Researcher: The site on the crossover junction endodeoxyribonuclease RusA is a set of strands and nearby loops where valines lie among charged side chains. An antibody has to cover those greasy spots while compensating any charge it strips of water.

The target is: MIRLSIPFPPSTNRIWRHVGAKVLLSKEGRAYRARVAEAVMIARVQGLGRAPVVLTIHASMPDARRRDLDNLLKAAQDAMQAARLYEDDSQIVDLRIRRAGIDRVNPRLDVVLEAA

The starting antibody Fv is: VH: QVQLQQSDAELVKPGASVKISCKASGYNSTNFRLHWAKQKPEQGLEWIGYIQPRSGDIKYNEKFKGKATLTADKSSSTAYMQLNSLTSEDSAVYFCKRYFHDHWGQGTTLTVSS VL: DIQMTQSPASLSVSVGETVTITCRASENIGYDLAWYQQKQGKSPQLLVYAADFLADGVPSRFSGSGSGTQYSLKINSLQSEDFGSYYCQHGRGDFITFGGGTRLEIK

Predicted complex (target, then binder):
Amino acid sequence: MIRLSIPFPPSTNRIWRHVGAKVLLSKEGRAYRARVAEAVMIARVQGLGRAPVVLTIHASMPDARRRDLDNLLKAAQDAMQAARLYEDDSQIVDLRIRRAGIDRVNPRLDVVLEAA
Amino acid sequence: QVQLQQSDAELVKPGASVKISCKASGYNSTNFRLHWAKQKPEQGLEWIGYIQPRSGDIKYNEKFKGKATLTADKSSSTAYMQLNSLTSEDSAVYFCKRYFHDHWGQGTTLTVSS
Amino acid sequence: DIQMTQSPASLSVSVGETVTITCRASENIGYDLAWYQQKQGKSPQLLVYAADFLADGVPSRFSGSGSGTQYSLKINSLQSEDFGSYYCQHGRGDFITFGGGTRLEIK
């Protein structure tokens, strides 16, 4: 079992940037991945390798503004894969995300990863 | 919708072997480890081991090595636990279990009686 | 091998009281701790996972807490349907360990 808090991700529009016909990771998107990698390193967790993964996320929202939980998932999954918590998103065999309320002081994603 | 259906209660003589089944439905059983546990009457739970049907990974509690053998048939979504060289100490309820969202079989009562 | 020491072994309490059951791990297990309820003649049912995440459909009077080596299950305003046995569980890695259990009886 891996349990950690990762930062609340920036909006999808701020993670990616368009350069001509290309879609690239923005400066803010790279910074988010770096912060997630730091959280993984500080927590001293080992990744799950190629095992089937169960991913559970509790989102503490920064405010009452409307947000799609799906957009939070994409940013978080990409960052957790880049931090080597698992090798491929296809390993995720069960995925749950829910709003855990609003936390204006510490907006975050509380994450549980387990080998299925 | 997820269901683990175990085989019926068994009454067997000492020295025999028994094979308990656990049929999974409502999910892809190859994606999850299937665990087995023992509970003697009015006693606590003991973990026996698990099998991961996709990888073939098997782990046993050291106490049950040689006593229990875990197998799985992916085509029928059924896992099996064989118990060998039965004694009265093996009389118990045996559960199969999948993690996540708490799915247990109904239990299989084994009675070893001379 | 990780040992789970669960206490008390049994408890007799009245409806409406608050109950705390504890589990101690022999080494740091982080948040890898679950709580189960088992009614007589039934399969165990998950109450809490990852130390403090309440399972779906579990009443809010149940709560889990702890990390490292010390864990608690709290039941506020006990109801008659809460009697039975309670178990902590460590593991989802190579080995699983159950606590010895707590029998909760209604006085």
């Amino acid at each position: 079992m891996i349990r950690l808090s990762i930062p609340f991700p920036p909006s999808t529009n701020r993670i990616w940037r368009h350069v001509g016909a290309k879609v690239l990771l923005s400066k803010e998107g790279r910074a988010y991945r770096a912060r997630v990698a730091e959280a993984v390193m500080i927590a001293r967790v080992q990744g799950l390798g190629r095992a089937p993964v169960v991913l559970t996320i509790h989102a503490s929202m920064p405010d009452a503004r409307r947000r799609d939980l799906d957009n939070l998932l994409k940013a978080a999954q990409d960052a957790m894969q880049a931090a080597r918590l698992y090798e491929d998103d296809s390993q995720i065999v069960d995925l749950r995300i829910r709003r855990a309320g609003i936390d204006r002081v510490n907006p975050r994603l509380d994450v549980v990863l387990e080998a299925a | 919708q997820v269901q683990l259906q175990q085989s019926d209660a068994e009454l067997v003589k000492p020295g025999a072997s028994v094979k308990i089944s656990c049929k999974a439905s409502g999910y892809n059983s190859t994606n999850f480890r299937l665990h087995w546990a023992k509970q003697k009457p009015e006693q606590g739970l003991e973990w026996i081991g698990y099998i991961q049907p996709r990888s073939g990974d098997i782990k046993y509690n050291e106490k049950f090595k040689g006593k229990a053998t875990l197998t799985a048939d992916k085509s029928s979504s059924t896992a099996y636990m064989q118990l060998n060289s039965l004694t009265s100490e093996d009389s118990a309820v045996y559960f199969c279990k999948r993690y996540f969202h708490d799915h247990w079989g109904q239990g299989t009562t084994l009675t070893v009686s001379s | 091998d990780i040992q789970m020491t669960q206490s008390p072994a049994s408890l007799s309490v009245s409806v409406g009281e608050t109950v705390t059951i504890t589990c101690r791990a022999s080494e740091n297990i982080g948040y890898d701790l679950a709580w189960y309820q088992q009614k007589q003649g039934k399969s165990p049912q998950l109450l809490v996972y990852a130390a403090d995440f309440l399972a779906d459909g579990v009443p809010s009077r149940f709560s889990g807490s702890g990390s490292g080596t010390q864990y608690s299950l709290k039941i506020n305003s006990l109801q008659s349907e809460d009697f039975g046995s309670y178990y902590c569980q460590h593991g989802r890695g190579d080995f699983i360990t159950f606590g010895g259990g707590t029998r909760l009886e209604i006085k």

Modeller: Every structure and outcome here is predicted, and none rests on measurement. HC and LC mark the binder's heavy and light chains, each numbered sequentially, without an antibody numbering scheme.

Researcher: The first swap is LC p.Asp52Ser, in CDR-L2, where the aspartate forms a salt bridge with target Arg3. Is this design predicted to bind worse than the start?

Modeller: No, better, and it becomes the current lead. Serine hydrogen-bonds to target Arg3, and LC Tyr49 gains a hydrogen bond to target His58. A small, neutral hydroxyl may satisfy the arginine at a lower desolvation cost.

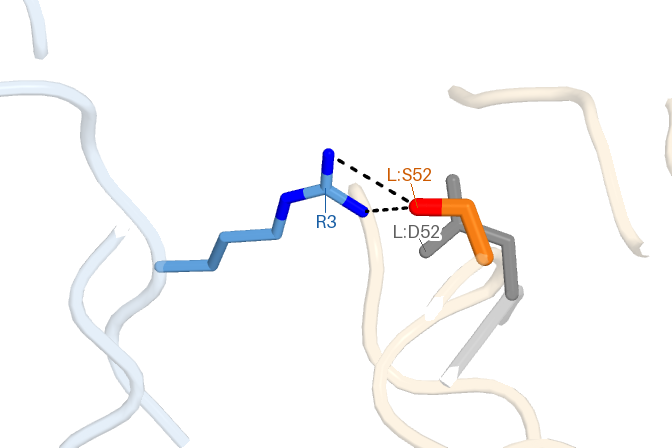
LC p.Asp52Ser beside target Arg3, with the old side chain gray, the new one orange and the target blue. These views use one predicted model apiece and draw its polar contacts as dashes; only those that persist from model to model count as bonds in the text.

Researcher: Next is HC p.Gln52Arg + LC p.Tyr31Trp. The CDR-H2 glutamine has no steady contact, and the CDR-L1 tyrosine rests against target Arg3. Is that a gain or a loss for binding?

Modeller: A predicted gain, so both swaps join the current lead. Tryptophan still covers target Arg3, and arginine grazes target Ala115 and Ala116. HC Arg33 now hydrogen-bonds to the target's Ala115 backbone, and HC Tyr99 to its Glu114, while HC Phe100 and His101 give up some contacts. A broader ring may suit Arg3, but neither swap can be credited alone.

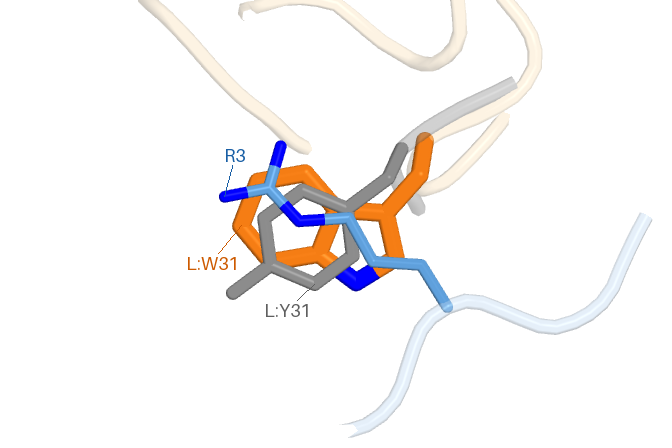
LC p.Tyr31Trp beside target Arg3.

Researcher: LC p.Ser52Tyr replaces the serine hydrogen-bonded to target Arg3. Will the target be bound less tightly?

Modeller: Yes, far less tightly in the prediction, and serine stays. Tyrosine lies against Arg3 without that bond, and the backbone of LC Ala50 loses its own bond to Arg3. The ring is probably too bulky for this close polar arrangement.

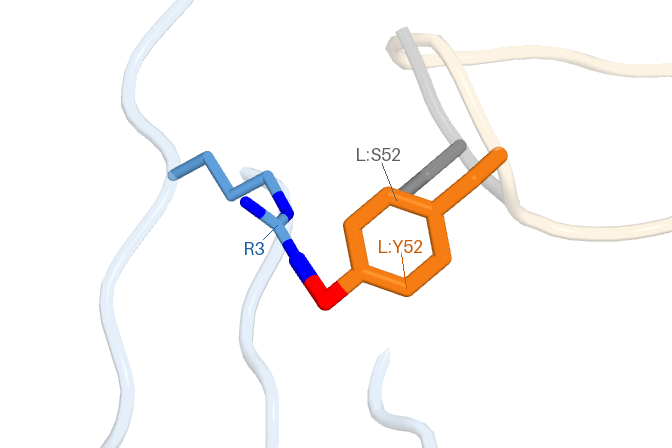
LC p.Ser52Tyr beside target Arg3.

Researcher: Consider HC p.Phe32Met + LC p.Phe53Ile. The CDR-H1 ring contacts target Val54, Val93, Asp94 and Ala116; the CDR-L2 ring contacts target Arg3, His58, Asp110 and Val112. Is this design worse at binding than the current lead?

Modeller: Yes, it is predicted to be far worse, and is dropped. No reliable binding arrangement emerges, so there are no new contacts to read. Aliphatic side chains may fail to replace broad, flat rings, though either swap could be responsible.

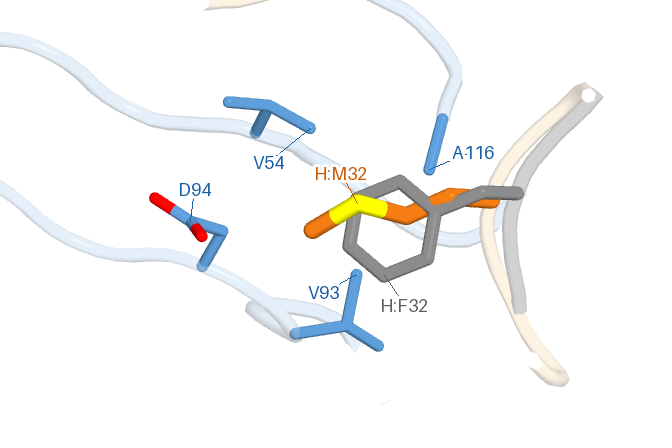
HC p.Phe32Met with target Val54, Val93, Asp94 and Ala116.

Researcher: HC p.Asn31Lys changes a CDR-H1 residue that leans on target Val93. Gain or loss?

Modeller: A computed loss, so asparagine remains. Lysine still meets Val93, and HC His101 gains a hydrogen bond to target Asp94, but HC Tyr99 loses its bond to target Glu114. The local contact does not explain the result; the cost may be indirect.

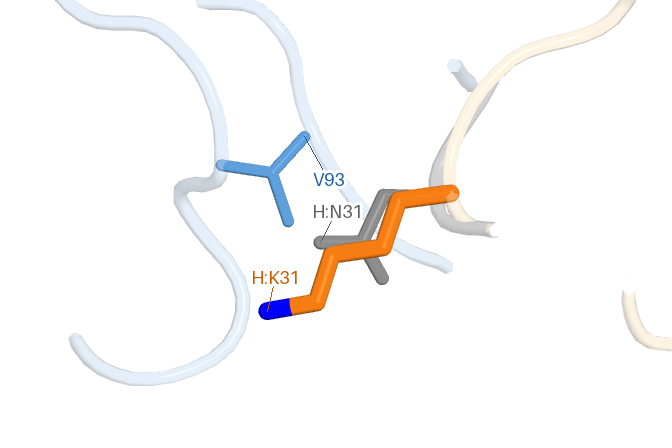
HC p.Asn31Lys beside target Val93.

Researcher: In CDR-H2, HC Arg52 brushes target Ala115 and Ala116, and HC Arg54 brushes target Pro52. Will binding be looser after HC p.Arg52Ile + HC p.Arg54Leu?

Modeller: Yes, it is expected to be much looser, and both arginines stay. The complex cannot be placed with confidence. Despite their light contacts, one or both may supply useful charge at an edge that suits hydrophobic side chains poorly.

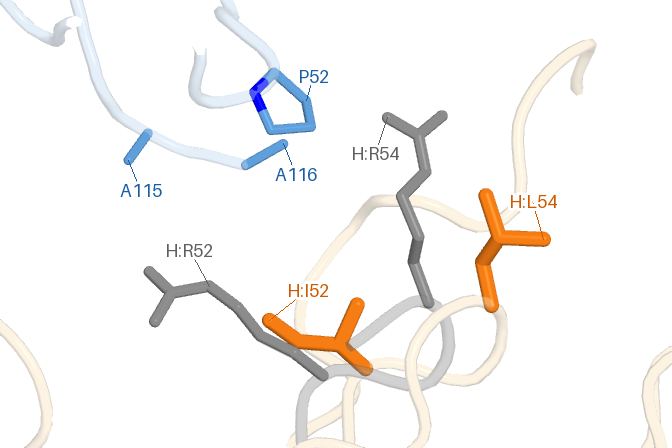
HC p.Arg52Ile + HC p.Arg54Leu with target Pro52, Ala115 and Ala116.

Researcher: Now HC p.Tyr99Glu + LC p.Ala51Leu. The CDR-H3 tyrosine lies against target Glu114 and hydrogen-bonds to it; the CDR-L2 alanine just reaches target Arg3. Is this worse than the current lead?

Modeller: Yes, far worse as modelled, and neither swap is kept. Glutamate finds no steady contact, and leucine still only skims Arg3. HC Phe32 leaves target Ala116 and HC Arg33 loses its bond to target Ala115, although HC Phe100 and His101 gain contacts. Repulsion between the new glutamate and target Glu114 is plausible, but leucine may contribute too.

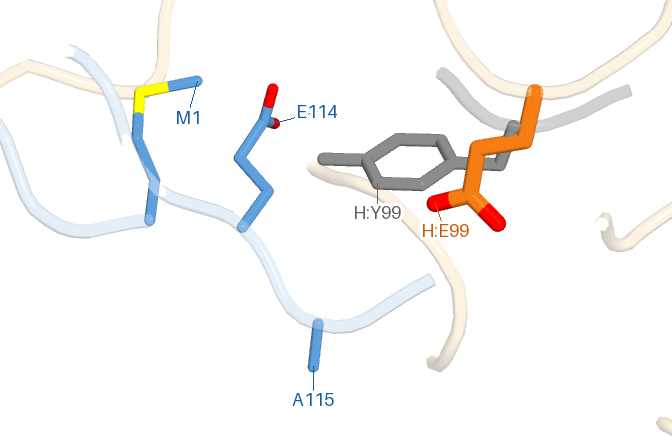
HC p.Tyr99Glu with target Met1, Glu114 and Ala115.

Researcher: LC p.Ser52Asp + LC p.Phe53Thr changes the serine bonded to target Arg3 and the ring spanning target Arg3, His58, Asp110 and Val112. Do you see a gain or a loss?

Modeller: A large predicted loss, leaving the current lead unchanged. There is no trustworthy bound structure. The starting design forms an interface with that same aspartate, so I suspect the missing ring, though this pair does not isolate it.

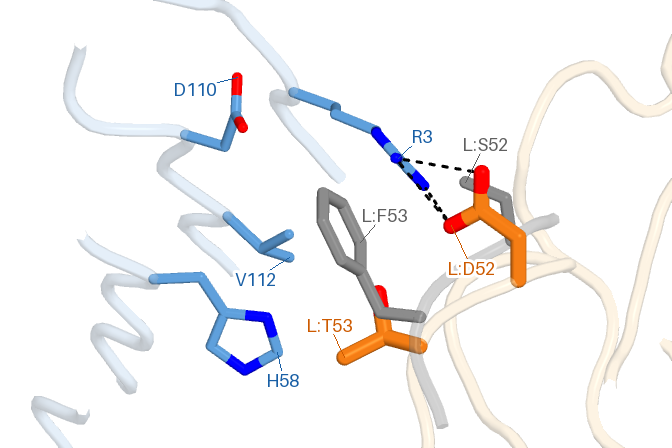
LC p.Ser52Asp + LC p.Phe53Thr with target Arg3, His58, Asp110 and Val112.

Researcher: HC p.Phe100Arg + LC p.Phe53Leu replaces that same LC ring and a CDR-H3 ring covering target Met1, Val54, Val112 and Glu114. Will the target be held less tightly?

Modeller: Yes, less tightly by prediction, so both rings stay. Arginine forms a salt bridge with target Glu114 and a hydrogen bond to target Thr56, while HC Tyr99 loses its Glu114 bond. Leucine retains only target Arg3. The new polar contacts apparently do not repay the lost nonpolar coverage.

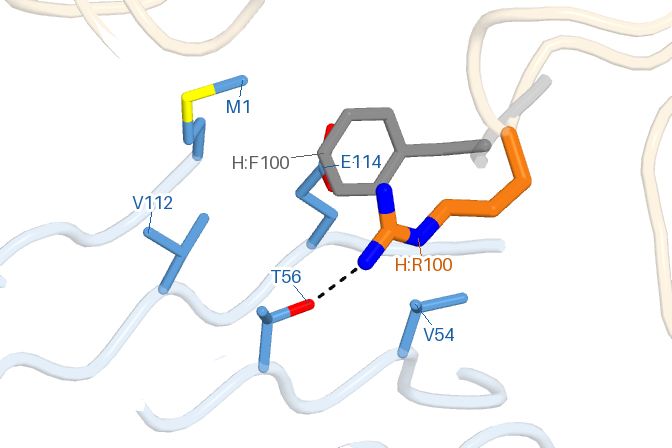
HC p.Phe100Arg with target Met1, Val54, Thr56, Val112 and Glu114.

Researcher: LC p.Tyr49Ile alters a framework residue that touches target Thr56 and hydrogen-bonds to target His58. Is this design a worse binder?

Modeller: Yes, it is computed to be worse, and tyrosine is retained. Isoleucine keeps the Thr56 contact but has no hydroxyl to offer His58. That loss likely outweighs a new bond from HC Arg33 to the target's Ala116 backbone.

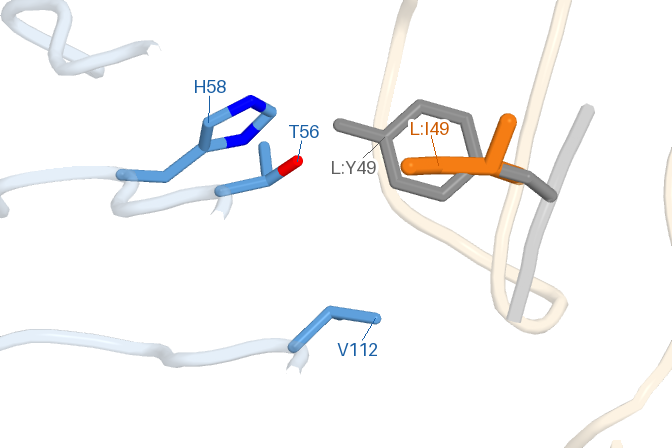
LC p.Tyr49Ile with target Thr56, His58 and Val112.

Researcher: Take HC p.Phe32Met + HC p.Arg52Val. The ring sits against target Val54, Val93, Asp94 and Ala116, and the arginine grazes target Ala115 and Ala116. Does binding gain or lose?

Modeller: It is predicted to lose heavily, and the design is set aside. No dependable pose is found. Both designs with methionine at HC 32 fare this way, which suggests the ring matters, but each carries a second swap.

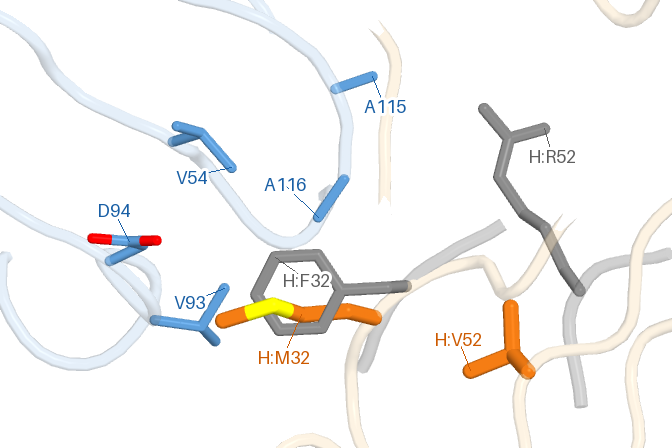
HC p.Phe32Met + HC p.Arg52Val with target Val54, Val93, Asp94, Ala115 and Ala116.

Researcher: Next, HC p.Arg33Asn + LC p.Asp32Tyr. The CDR-H1 arginine pairs with target Glu114 and bonds to the backbone of target Ala115 and Ala116. The CDR-L1 aspartate touches target Met1 and sits near the like-charged Glu114. Will binding weaken?

Modeller: Yes, greatly in the prediction, so the current lead stands. The bound geometry is too uncertain to interpret. Any relief of repulsion may be outweighed by losing the arginine's grip or accommodating a bulky tyrosine.

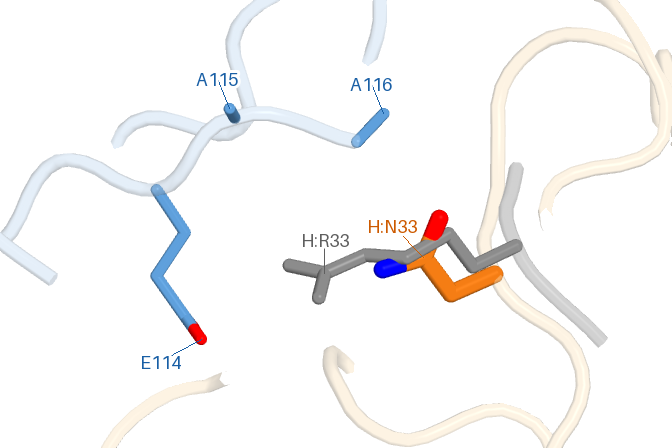
HC p.Arg33Asn with target Glu114, Ala115 and Ala116.

Researcher: HC p.Arg52Tyr + HC p.Phe100Leu changes the arginine skimming target Ala115 and Ala116, and the ring over target Met1, Val54, Val112 and Glu114. Is it worse than the current lead?

Modeller: Yes, modelled binding is worse, and neither swap carries forward. Tyrosine settles against target Pro52, but leucine only grazes target Glu114, and HC Arg33 loses its bond to target Ala115. Leucine seems too small to cover the patch, though either swap may bear the cost.

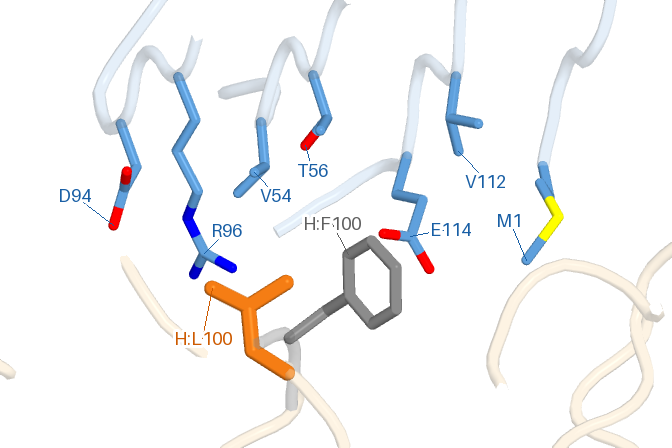
HC p.Phe100Leu with target Met1, Val54, Thr56, Asp94, Arg96, Val112 and Glu114.

Researcher: HC p.Arg52Lys keeps the positive charge of that arginine beside target Ala115 and Ala116. Gain or loss?

Modeller: A predicted loss, so arginine stays. Lysine makes no steady contact, and HC Arg33 again loses its bond to target Ala115, although LC Arg92 gains a salt bridge to target Glu114. Charge alone seems insufficient; arginine's reach and guanidinium group may help position HC Arg33.

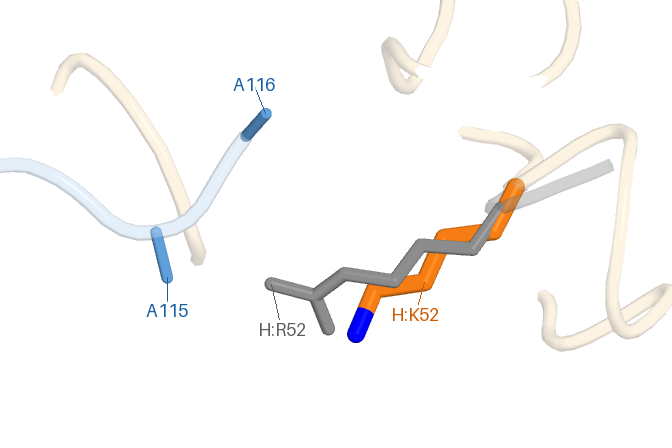
HC p.Arg52Lys with target Ala115 and Ala116.

Researcher: LC p.Leu33Phe + LC p.Gly91Asn changes residues in CDR-L1 and CDR-L3, neither in steady contact with the target. Will the target be bound less tightly?

Modeller: No, more tightly by prediction, and this becomes the current lead. Phenylalanine has no steady contact either, and asparagine just reaches target Glu114. LC Asp32 trades packing against target Met1 for a hydrogen bond to its backbone, while LC Tyr49 and Ala50 shed some packing. The loops may sit more favorably, but the contacts do not clearly explain the gain or separate the swaps.

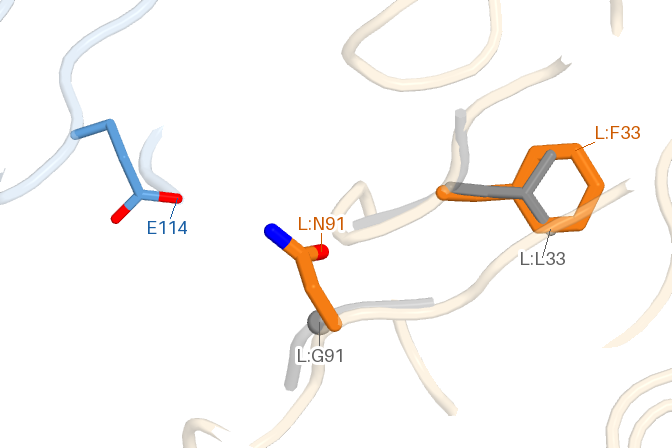
LC p.Leu33Phe + LC p.Gly91Asn with target Glu114.

Researcher: Which design is best overall?

Modeller: That one, combining HC p.Gln52Arg + LC p.Tyr31Trp + LC p.Leu33Phe + LC p.Asp52Ser + LC p.Gly91Asn. It is predicted to bind far better than the start, with a confidently modelled interface.

Its sequence is: VH: QVQLQQSDAELVKPGASVKISCKASGYNSTNFRLHWAKQKPEQGLEWIGYIRPRSGDIKYNEKFKGKATLTADKSSSTAYMQLNSLTSEDSAVYFCKRYFHDHWGQGTTLTVSS VL: DIQMTQSPASLSVSVGETVTITCRASENIGWDFAWYQQKQGKSPQLLVYAASFLADGVPSRFSGSGSGTQYSLKINSLQSEDFGSYYCQHNRGDFITFGGGTRLEIK

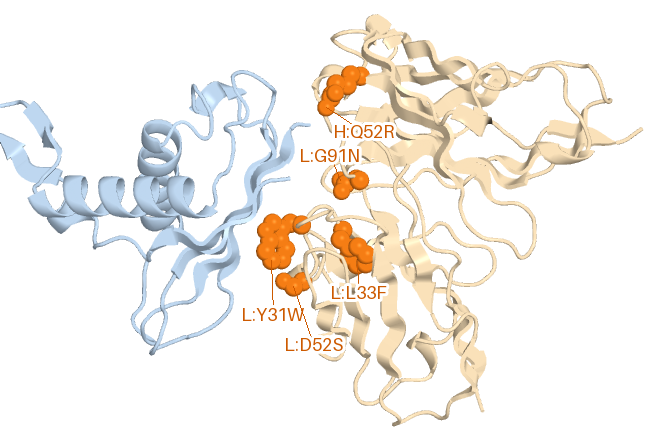
The whole final complex, with the target pale blue, the binder pale orange and side chains that differ from the start as orange spheres.

Researcher: What does this target want from a binder?

Modeller: The predictions favor aromatic rings over the target's valines: HC Phe32 on Val93, HC Phe100 on Val54 and LC Phe53 on Val112, although that evidence comes from paired swaps. Around target Arg3, they favor a small hydrogen-bonding serine at LC 52, with tryptophan at LC 31 alongside.

The favored polar partners are LC Tyr49 for target His58, HC Tyr99 for target Glu114, and HC Arg33 for the target's Ala115 backbone, with arginine at HC 52 nearby. LC Asp56 pairs with target Arg96 and Arg98, but its importance is untested. LC Phe33 and Asn91 are favored together despite little direct contact.

The predictions argue against bulk at LC 52, lysine at HC 31 or 52, hydrophobic replacements for the CDR-H2 arginines, an added acid facing target Glu114, and giving up aromatic coverage, even for a salt bridge.